Designing a nanobody against a polymerase nucleotidyl transferase domain

The target is a polymerase nucleotidyl transferase domain-containing protein from unclassified Deltaproteobacteria: MAPTKIRKIVEKFKVGLRKAGFPPVRVYLFGSHARNEARRDSDIDICLVSREFKRHKERYRSEAVYIAFRTDPSIQLVLADPEEFKSNRLSPLFSRIRKEAIAA

The starting binder is this nanobody, numbered sequentially along its chain: QVQLQESGGGLVQAGGSLRLSCAASGRTSLTVLMAWFRQTPGKEREFVAAILLRENKPLYADSVKGRLTISRGNAKNTVSLQMNVLKPDDTAVYYCAAYAFDGERIELYWGQGTQVTVSS

The predicted pose of the binder on its target:
């Protein structure tokens, strides 16, 4: 379970996405915070999954980055469509995310 | 890795102007947002301005509105900060930052900083 501070940051980020009219996304926390190994200066690794990222991914990326920056600049983002998220062939990153991610 | 190089810092009298520049290079396929922060000794880094490069959409801290202007540079993956009507309180190390895609994820990178000193 992520610490209360991290949980509040992720919730603020999700609220920001909704207020900006972002499409529905699944939000996953991964990395050191999901593994409960985070240090004081650890990044907040968030993966967003949506079918909408098959089209206009660059626009959604810019919007998500803008909201992440305004929420907490330590947020790192991965954007994936469901096909990418499920695939082991596209990147070993997604198999790691699927193993350790916490639905947020 | 993504590397950021700041330039344009220096000494200036109060009321004067400086233009800072920053360029991102390295293993980036995409730089999404570039920003400036500043830091005085003993304090945390303070947000100054940011810009979404694709959209050319700026964002400013309240403390600098109207005096500082962030803009895309002429070269790809560059940003500048025009600083006008400088005050002694603007004295700080100015850091460039960039949200860039490194092939796996989008994360924030930091430059080494450039000193701006405003004398009264």
């Amino acid at each position: 379970m992520a610490p209360t501070k991290i949980r509040k940051i992720v919730e603020k980020f999700k609220v920001g996405l909704r207020k900006a009219g972002f499409p529905p996304v699944r939000v996953y926390l991964f990395g050191s915070h999901a593994r409960n190994e985070a240090r004081r200066d650890s990044d907040i690794d968030i993966c967003l999954v949506s079918r909408e990222f098959k089209r206009h991914k660059e626009r959604y990326r810019s919007e998500a980055v803008y909201i992440a920056f305004r929420t907490d600049p330590s947020i790192q983002l991965v954007l994936a469509d469901p096909e990418e998220f499920k695939s082991n062939r596209l990147s070993p990153l997604f198999s790691r995310i699927r193993k350790e991610a916490i639905a947020a | 890795q993504v590397q950021l190089q700041e330039s344009g810092g220096g000494l200036v009298q109060a009321g004067g102007s400086l233009r800072l520049s920053c360029a991102a290079s390295g293993r980036t396929s995409l730089t999404v947002l570039m920003a400036w922060f500043r830091q005085t000794p003993g304090k945390e880094r303070e947000f100054v301005a940011a810009i979404l490069l694709r959209e050319n959409k700026p964002l400013y801290a309240d403390s600098v509105k109207g005096r500082l202007t962030i803009s895309r540079g002429n070269a790809k993956n560059t940003v500048s900060l025009q600083m006008n009507v400088l005050k002694p309180d603007d004295t700080a190390v100015y850091y460039c930052a960039a949200y860039a895609f490194d092939g796996e994820r989008i994360e924030l990178y930091w430059g080494q900083g450039t000193q701006v000193t405003v004398s009264s």

Every structure and outcome here is a computed prediction rather than a measurement.

Does changing the binder's alanine 35 to proline, leucine 52 to tyrosine, leucine 59 to phenylalanine and tyrosine 99 to lysine weaken binding? Ala35 in CDR1 rests on the target's Phe69, and the CDR2 leucines cover its Ser62, Tyr66 and Arg70. Tyr99 in CDR3 lies against the target's Val65, Phe69 and Pro73 and hydrogen-bonds to the backbone of Pro73 and Ile75. Yes, predicted binding is far weaker, and no reliable complex emerges. Proline may distort the fold, and lysine brings charge to a greasy patch, but neither can be singled out.

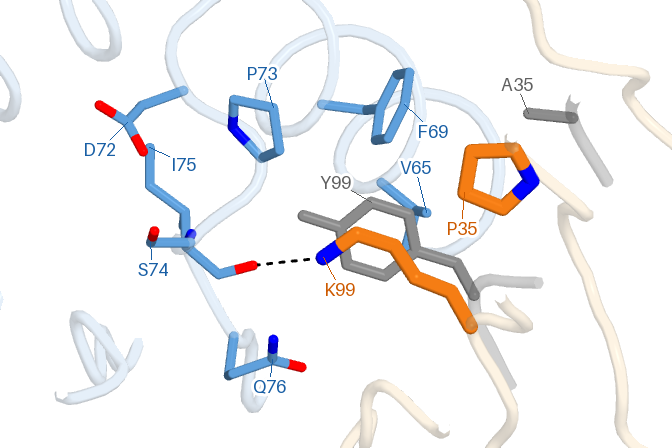
Tyrosine 99 to lysine and alanine 35 to proline near the target's Val65, Phe69 and Pro73, with old side chains gray, new ones orange and target residues blue. Throughout, dashed lines are the polar contacts of just the one model drawn; only those that persist from model to model count as bonds in the text.

How well does the binder do after changing glutamate 55 to tyrosine, lysine 57 to leucine, tyrosine 99 to phenylalanine and glutamate 107 to glutamine? Glu55 and Glu107 hydrogen-bond to the target's Ser62 and Gln76 respectively, Lys57 grazes its Tyr66, and Tyr99 bonds to its backbone. The prediction is much poorer than for the starting design. Tyr55 now bonds to the target's Glu63 and Leu57 meets Tyr66, but Phe99 keeps only Phe69 and Gln107 has no stable partner. The gains in CDR2 apparently cannot cover the losses in CDR3.

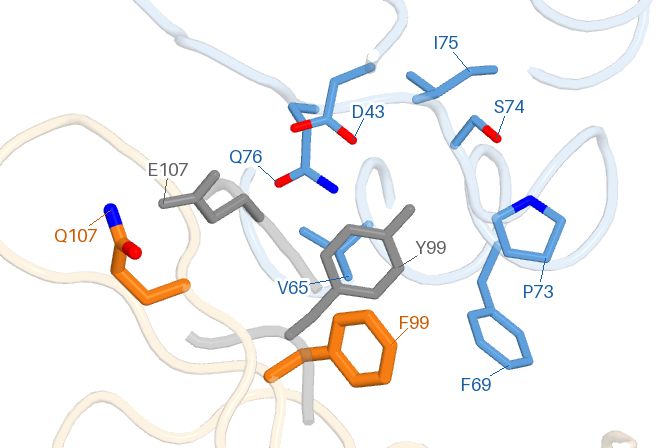
Tyrosine 99 to phenylalanine and glutamate 107 to glutamine, with the target's Phe69, Pro73, Ile75 and Gln76.

Does leucine 52 to serine make a better binder? This leucine sits against Ser62 and Tyr66 on a target helix. No, the variant is predicted to bind less well. Ser52 retains only Tyr66, and the binder's Glu55 ends up near the like-charged Glu63 of the target. A small polar side chain probably covers this surface too thinly.

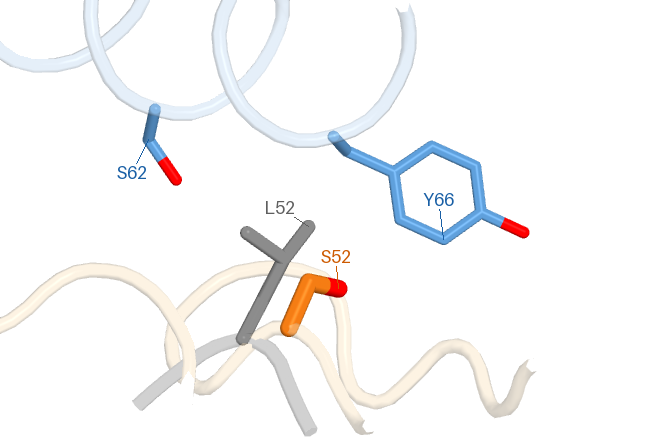
Leucine 52 to serine beside the target's Ser62 and Tyr66.

Is alanine 35 to valine tolerated, where the binder's alanine meets the target's Phe69? No, much of the predicted affinity is lost. Valine still touches the ring, but the binder's Glu55 loses its hydrogen bond to the target's Ser62, and Tyr99 its bond to Ile75. The likely reason is that extra bulk in this tight spot nudges the surrounding interface out of place.

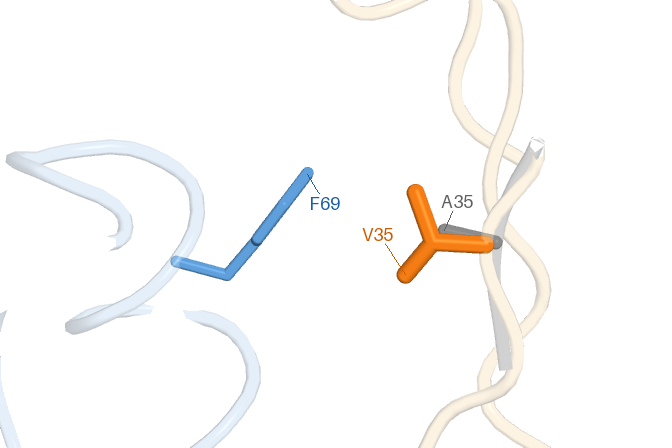
Alanine 35 to valine beside the target's Phe69.

Does leucine 33 to tryptophan weaken binding? This CDR1 leucine nestles against the target's Val65 and Phe69. Yes, the predicted drop is large, and the variant finds no convincing way to dock. Tryptophan is hydrophobic too, but its rigid double ring is probably too big for the space.

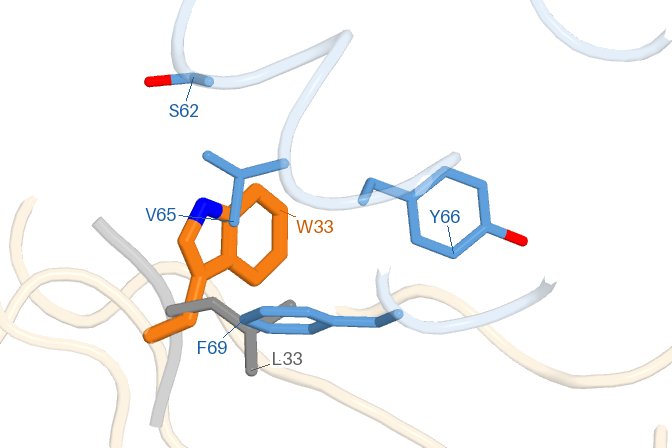
Leucine 33 to tryptophan among the target's Ser62, Val65, Tyr66 and Phe69.

After tyrosine 99 to histidine, how well does the nanobody bind? The tyrosine combines hydrophobic packing with hydrogen bonds to the target's backbone at Pro73 and Ile75. The variant is predicted to bind less well than the starting design. Histidine still lies on Val65 and Phe69 but leaves Pro73 and makes neither bond, which suggests it is too short to reach them in this pose.

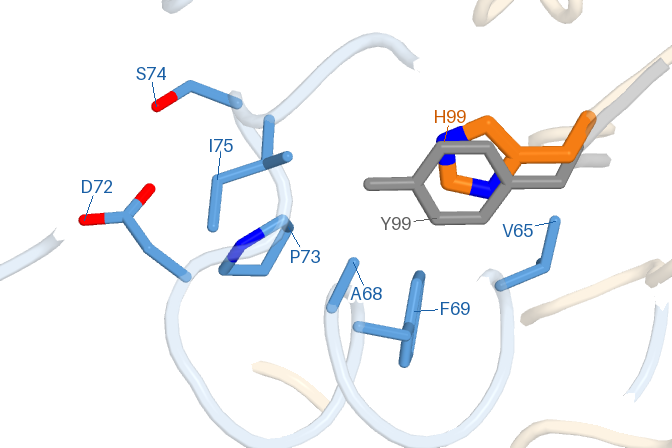
Tyrosine 99 to histidine, with the target's Val65, Phe69, Pro73 and Ile75.

Is the binder improved by combining leucine 33 to asparagine, leucine 52 to tyrosine, tyrosine 99 to histidine and leucine 108 to methionine? The original residues cover the target's helix from Ser62 to Phe69, with Tyr99 and Leu108 reaching its Pro73. No, predicted binding is far poorer, with no trustworthy pose. His99 is already unfavorable alone, and a polar asparagine against the target's Val65 and Phe69 may add to the cost.

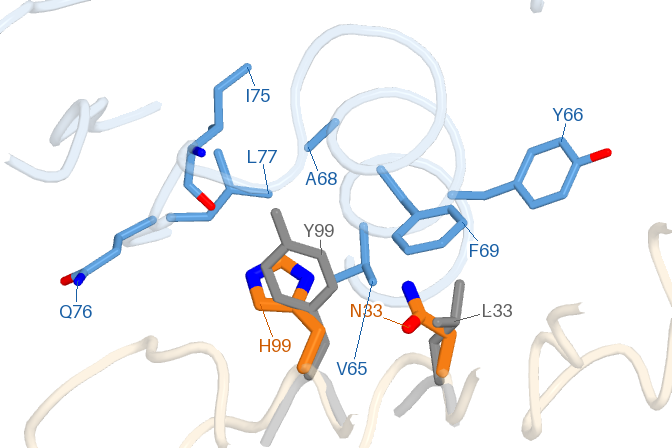
Tyrosine 99 to histidine and leucine 33 to asparagine, overlaid on the earlier design's pose near the target's Val65, Tyr66 and Phe69.

Can glutamate 107 to arginine be made without losing affinity? This CDR3 glutamate leans on the target's Gln76 and hydrogen-bonds to it. Yes, and predicted affinity even improves, making this variant the best design so far. Arginine stays against Gln76 without the hydrogen bond, while the binder's Phe101 picks up the target's Arg61 and Arg105 its Val78. The target's Asp43 is nearby, so a positive charge may suit the site better than a negative one.

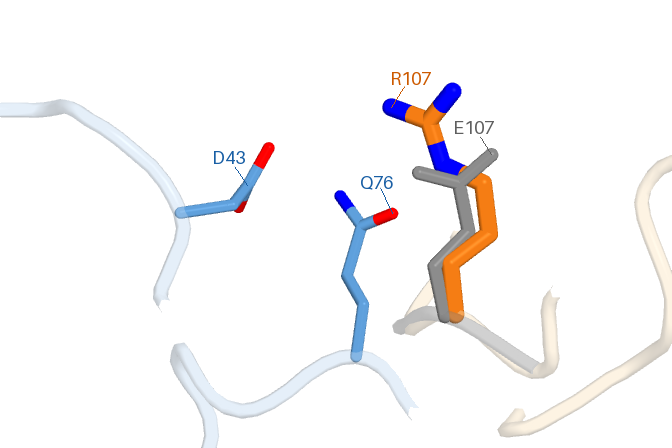
Glutamate 107 to arginine near the target's Asp43 and Gln76.

With Arg107 carried forward, does changing leucine 33 to serine, arginine 105 to leucine, isoleucine 106 to histidine and arginine 107 to asparagine weaken binding? Leu33 touches the target's Val65 and Phe69, Arg105 its Val78 and Leu93, and Arg107 its Gln76. Ile106 contacts the target's Arg61 and Val65 and pairs backbones with Leu77. Yes, predicted binding falls steeply, and no credible complex forms. Putting polar residues on both hydrophobic contacts with Val65 is one plausible cause.

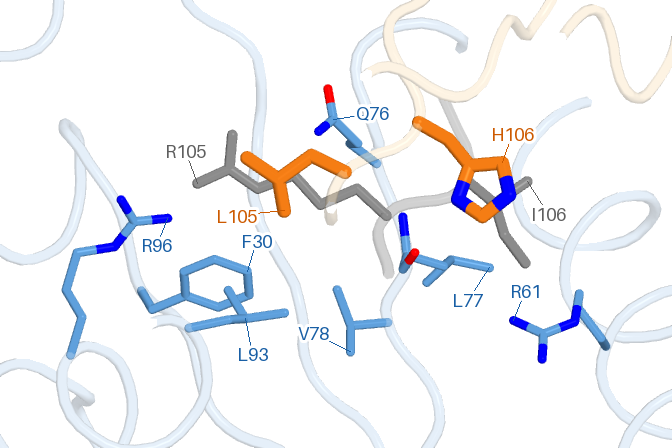
Isoleucine 106 to histidine and arginine 105 to leucine, with the target's Arg61, Leu77, Val78 and Leu93.

How does the binder fare with arginine 105 to leucine alone? The arginine lies along the target's Val78 and Leu93, close to its positively charged Arg96. The variant is expected to bind about as well as the best design so far, which keeps its place. Leucine removes the charge repulsion but shifts onto the target's Gln76 and Leu77, so gains and losses may cancel.

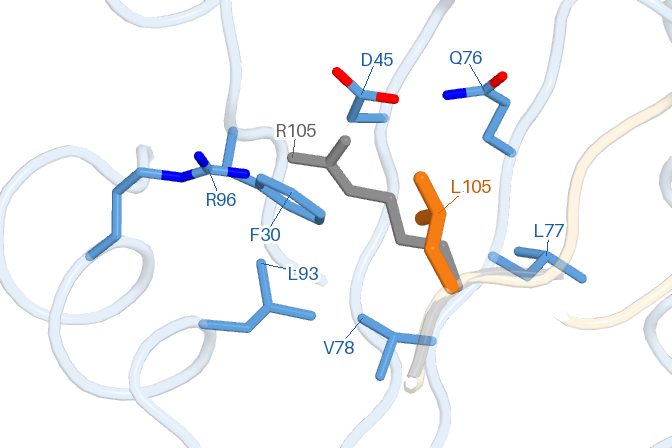
Arginine 105 to leucine among the target's Gln76, Leu77, Val78, Leu93 and Arg96.

Do leucine 52 to tryptophan, leucine 59 to valine, arginine 105 to tryptophan and arginine 107 to asparagine give a better binder? Both leucines touch the target's Tyr66, with Leu59 extending to Phe69 and Arg70, while the arginines cover its Gln76, Val78 and Leu93. No, the prediction is much worse and offers no dependable pose. The tryptophans may crowd the interface, and the favorable Arg107 is gone, but these effects cannot be separated.

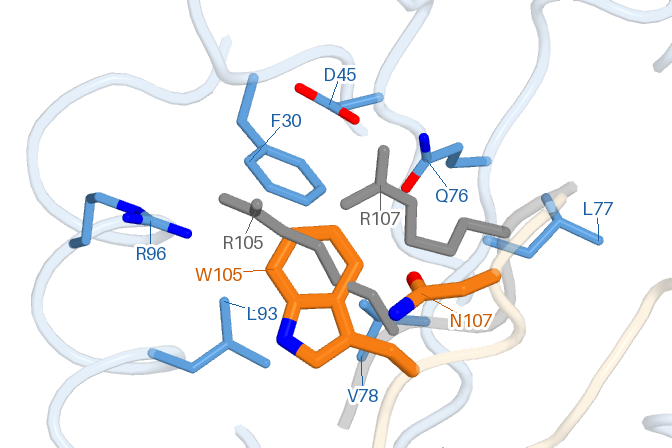
Arginine 105 to tryptophan and arginine 107 to asparagine near the target's Gln76, Val78 and Leu93.

Does the binder tolerate arginine 54 to proline, leucine 59 to lysine, tyrosine 99 to valine and phenylalanine 101 to threonine? Arg54 forms a salt bridge with the target's Glu58, Leu59 and Tyr99 flank its Phe69, and Phe101 rests on its Arg61. Yes, predicted affinity is roughly unchanged, though the variant is not carried forward. The binder shifts its pose: Pro54 and Val99 only brush the target, Thr101 keeps Arg61, and Lys59 forms a salt bridge with Glu63. The binder's Phe47 and Ala50 also gain the target's Tyr66. This rearrangement seems to make up for losing Tyr99.

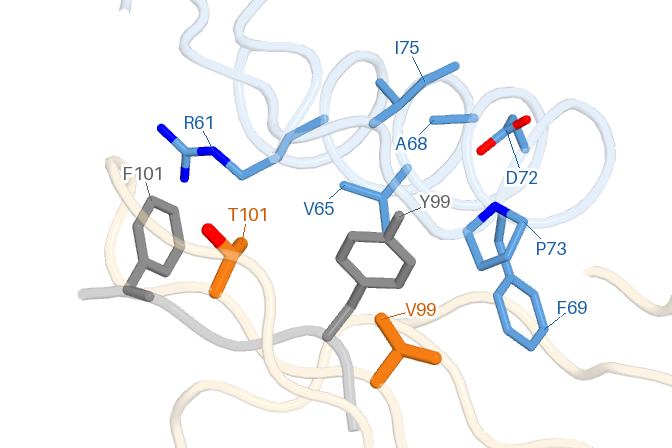
Tyrosine 99 to valine and phenylalanine 101 to threonine, with the target's Arg61, Val65 and Phe69.

Is binding weakened by valine 32 to isoleucine, lysine 57 to arginine, glutamate 104 to tyrosine and arginine 105 to isoleucine? Val32 contacts the target's Arg61, Ser62 and Val65, and Lys57 skims its Tyr66. Glu104 and Arg105 both touch the target's Leu93, with Arg105 also on Val78 and near Arg96. No, predicted binding strengthens, and this becomes the best design so far. Ile32 holds the target's Arg61 and Val65, and Arg57 forms a salt bridge with its Glu63. Tyr104 lies on the target's Ser91 and Phe94, Ile105 covers its Gln76, Val78 and Leu93, and Arg107 gains a hydrogen bond to Gln76. Uncharged side chains plausibly suit this largely hydrophobic patch, although the credit belongs to the whole set.

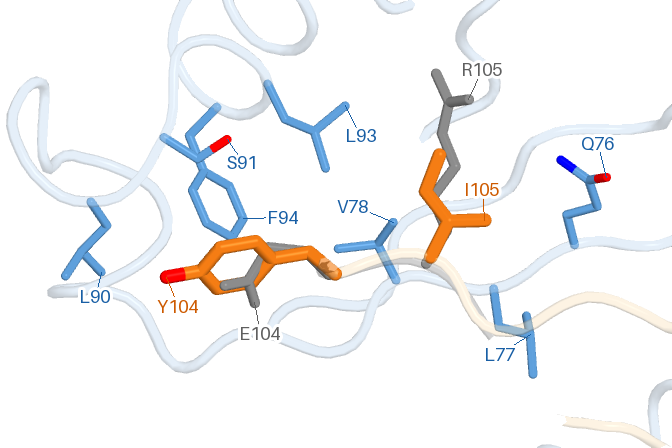
Glutamate 104 to tyrosine and arginine 105 to isoleucine, with the target's Val78, Ser91, Leu93 and Phe94.

With those substitutions kept, how well does the nanobody bind after arginine 107 to glutamate? The arginine now both rests on the target's Gln76 and hydrogen-bonds to it. The variant is expected to bind less well than before. Glutamate keeps the packing but loses the bond and sits near the target's negatively charged Asp43, supporting the idea that charge matters here.

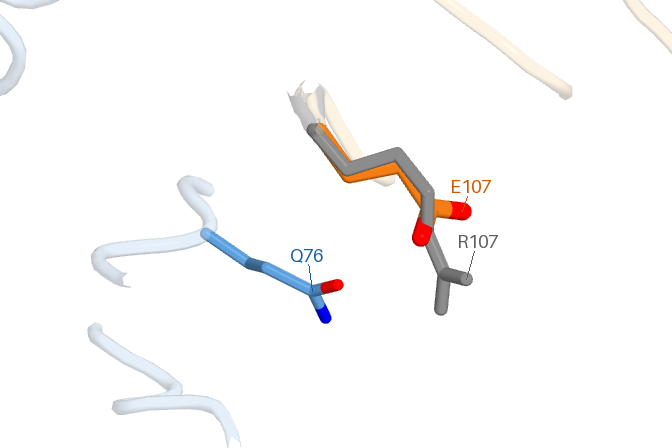
Arginine 107 to glutamate beside the target's Gln76.

Would leucine 52 to phenylalanine, arginine 54 to tyrosine, leucine 59 to alanine and phenylalanine 101 to leucine beat the best design so far? The leucines span the target's Ser62, Tyr66 and Arg70, Arg54 pairs with its Glu58, and Phe101 touches its Arg61. No, predicted binding is far weaker. Phe52 and Leu101 keep the old contacts, but Tyr54 finds no lasting partner and Ala59 no longer reaches Arg70. The binder's Glu55 and Arg107 lose their hydrogen bonds too, so the cost is probably spread across the interface.

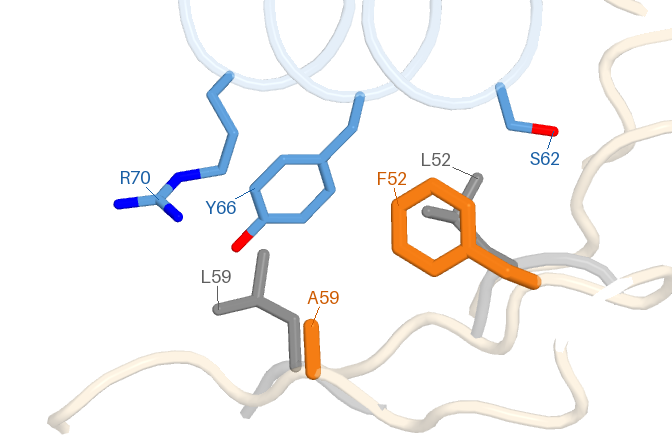
Leucine 52 to phenylalanine and leucine 59 to alanine near the target's Ser62, Tyr66 and Arg70.

Are isoleucine 32 to threonine, leucine 33 to glutamate, leucine 52 to arginine and tyrosine 99 to arginine tolerated? Together, these binder residues cover the target's Arg61, Ser62, Val65, Tyr66 and Phe69. No, predicted affinity drops sharply, and the variant has no well-defined pose. Burying charges against this mostly hydrophobic helix face would be costly, which is the likeliest explanation.

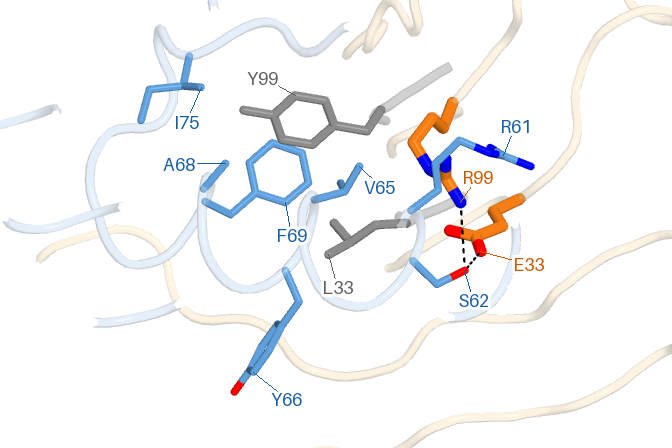
Tyrosine 99 to arginine and leucine 33 to glutamate, with the target's Val65, Tyr66 and Phe69.

Does arginine 107 to tyrosine weaken binding? Again, the arginine lies against the target's Gln76 and hydrogen-bonds to it. Yes, predicted binding is weaker. Tyrosine keeps the packing but supplies neither the bond nor a positive charge, suggesting that simply avoiding a negative charge here is not enough.

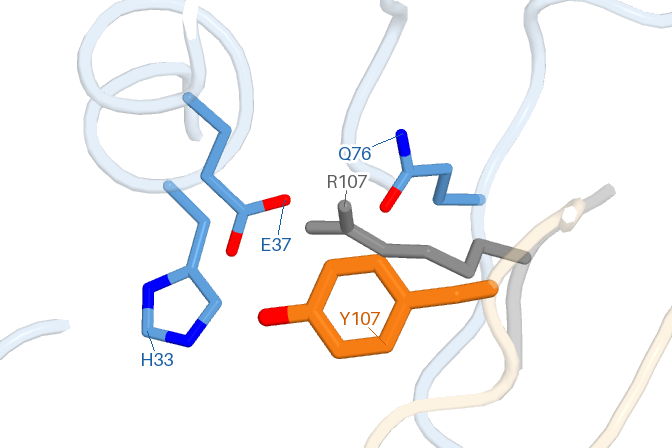
Arginine 107 to tyrosine, with the target's His33, Glu37 and Gln76.

How well does the binder do after arginine 57 to serine, tyrosine 104 to alanine, isoleucine 106 to alanine and arginine 107 to glutamate? The arginines engage the target's Glu63 and Gln76, Tyr104 covers its Ser91 and Phe94, and Ile106 its Arg61 and Val65. Predicted binding is much worse than for the best design so far. Ser57 loses the salt bridge, Ala104 makes only glancing contact, and Ala106 retains just the backbone bond to the target's Leu77. Glu107 bonds to Gln76 but again lies near Asp43. Lost packing and unfavorable charge probably add up.

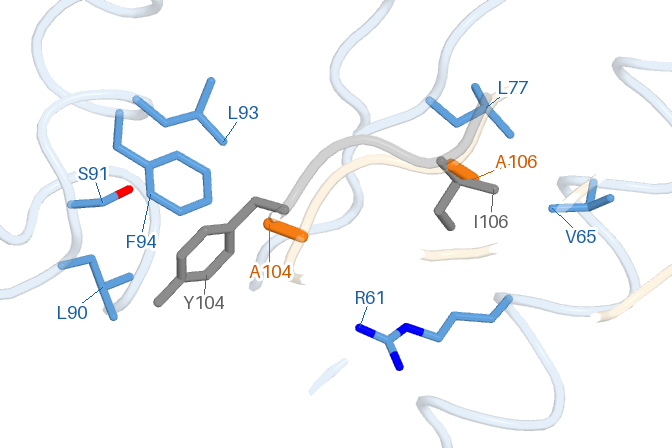
Isoleucine 106 to alanine and tyrosine 104 to alanine, with the target's Arg61, Val65, Leu77, Ser91 and Phe94.

The best design overall carries valine 32 to isoleucine, lysine 57 to arginine, glutamate 104 to tyrosine, arginine 105 to isoleucine and glutamate 107 to arginine. Its interface is modelled with confidence, and it is predicted to bind far better than the starting nanobody: QVQLQESGGGLVQAGGSLRLSCAASGRTSLTILMAWFRQTPGKEREFVAAILLRENRPLYADSVKGRLTISRGNAKNTVSLQMNVLKPDDTAVYYCAAYAFDGYIIRLYWGQGTQVTVSS

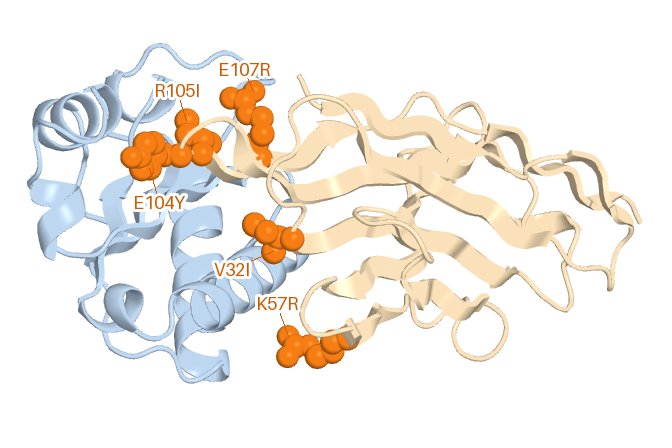
The whole final complex, with the target pale blue, the binder pale orange and the side chains that differ from the start as orange spheres.

The predictions favor a snug hydrophobic fit around the target's Val65, Tyr66 and Phe69. On the binder, that means a small alanine at 35 and leucines at 33 and 52, supported by Ile32, Phe37, Phe47, Ala50 and Leu59. Tyr99 adds hydrogen bonds to the target's backbone, and the only variant to replace it without a predicted loss also changes pose. Further along CDR3, Ile106 packs on Val65 and pairs backbones with the target's Leu77, while Tyr104 and Ile105 cover its Val78, Leu93 and Phe94.

Around this core, the predictions favor positive charge. Arginine is the best residue tried at binder position 107, by the target's Gln76 and Asp43, and the final design's Arg54 and Arg57 meet the target's Glu58 and Glu63. The things to avoid are extra bulk at binder positions 33 and 35, a small polar residue at 52, glutamate at 107 and, judging from combined substitutions, polar or charged side chains buried against Val65 and Phe69.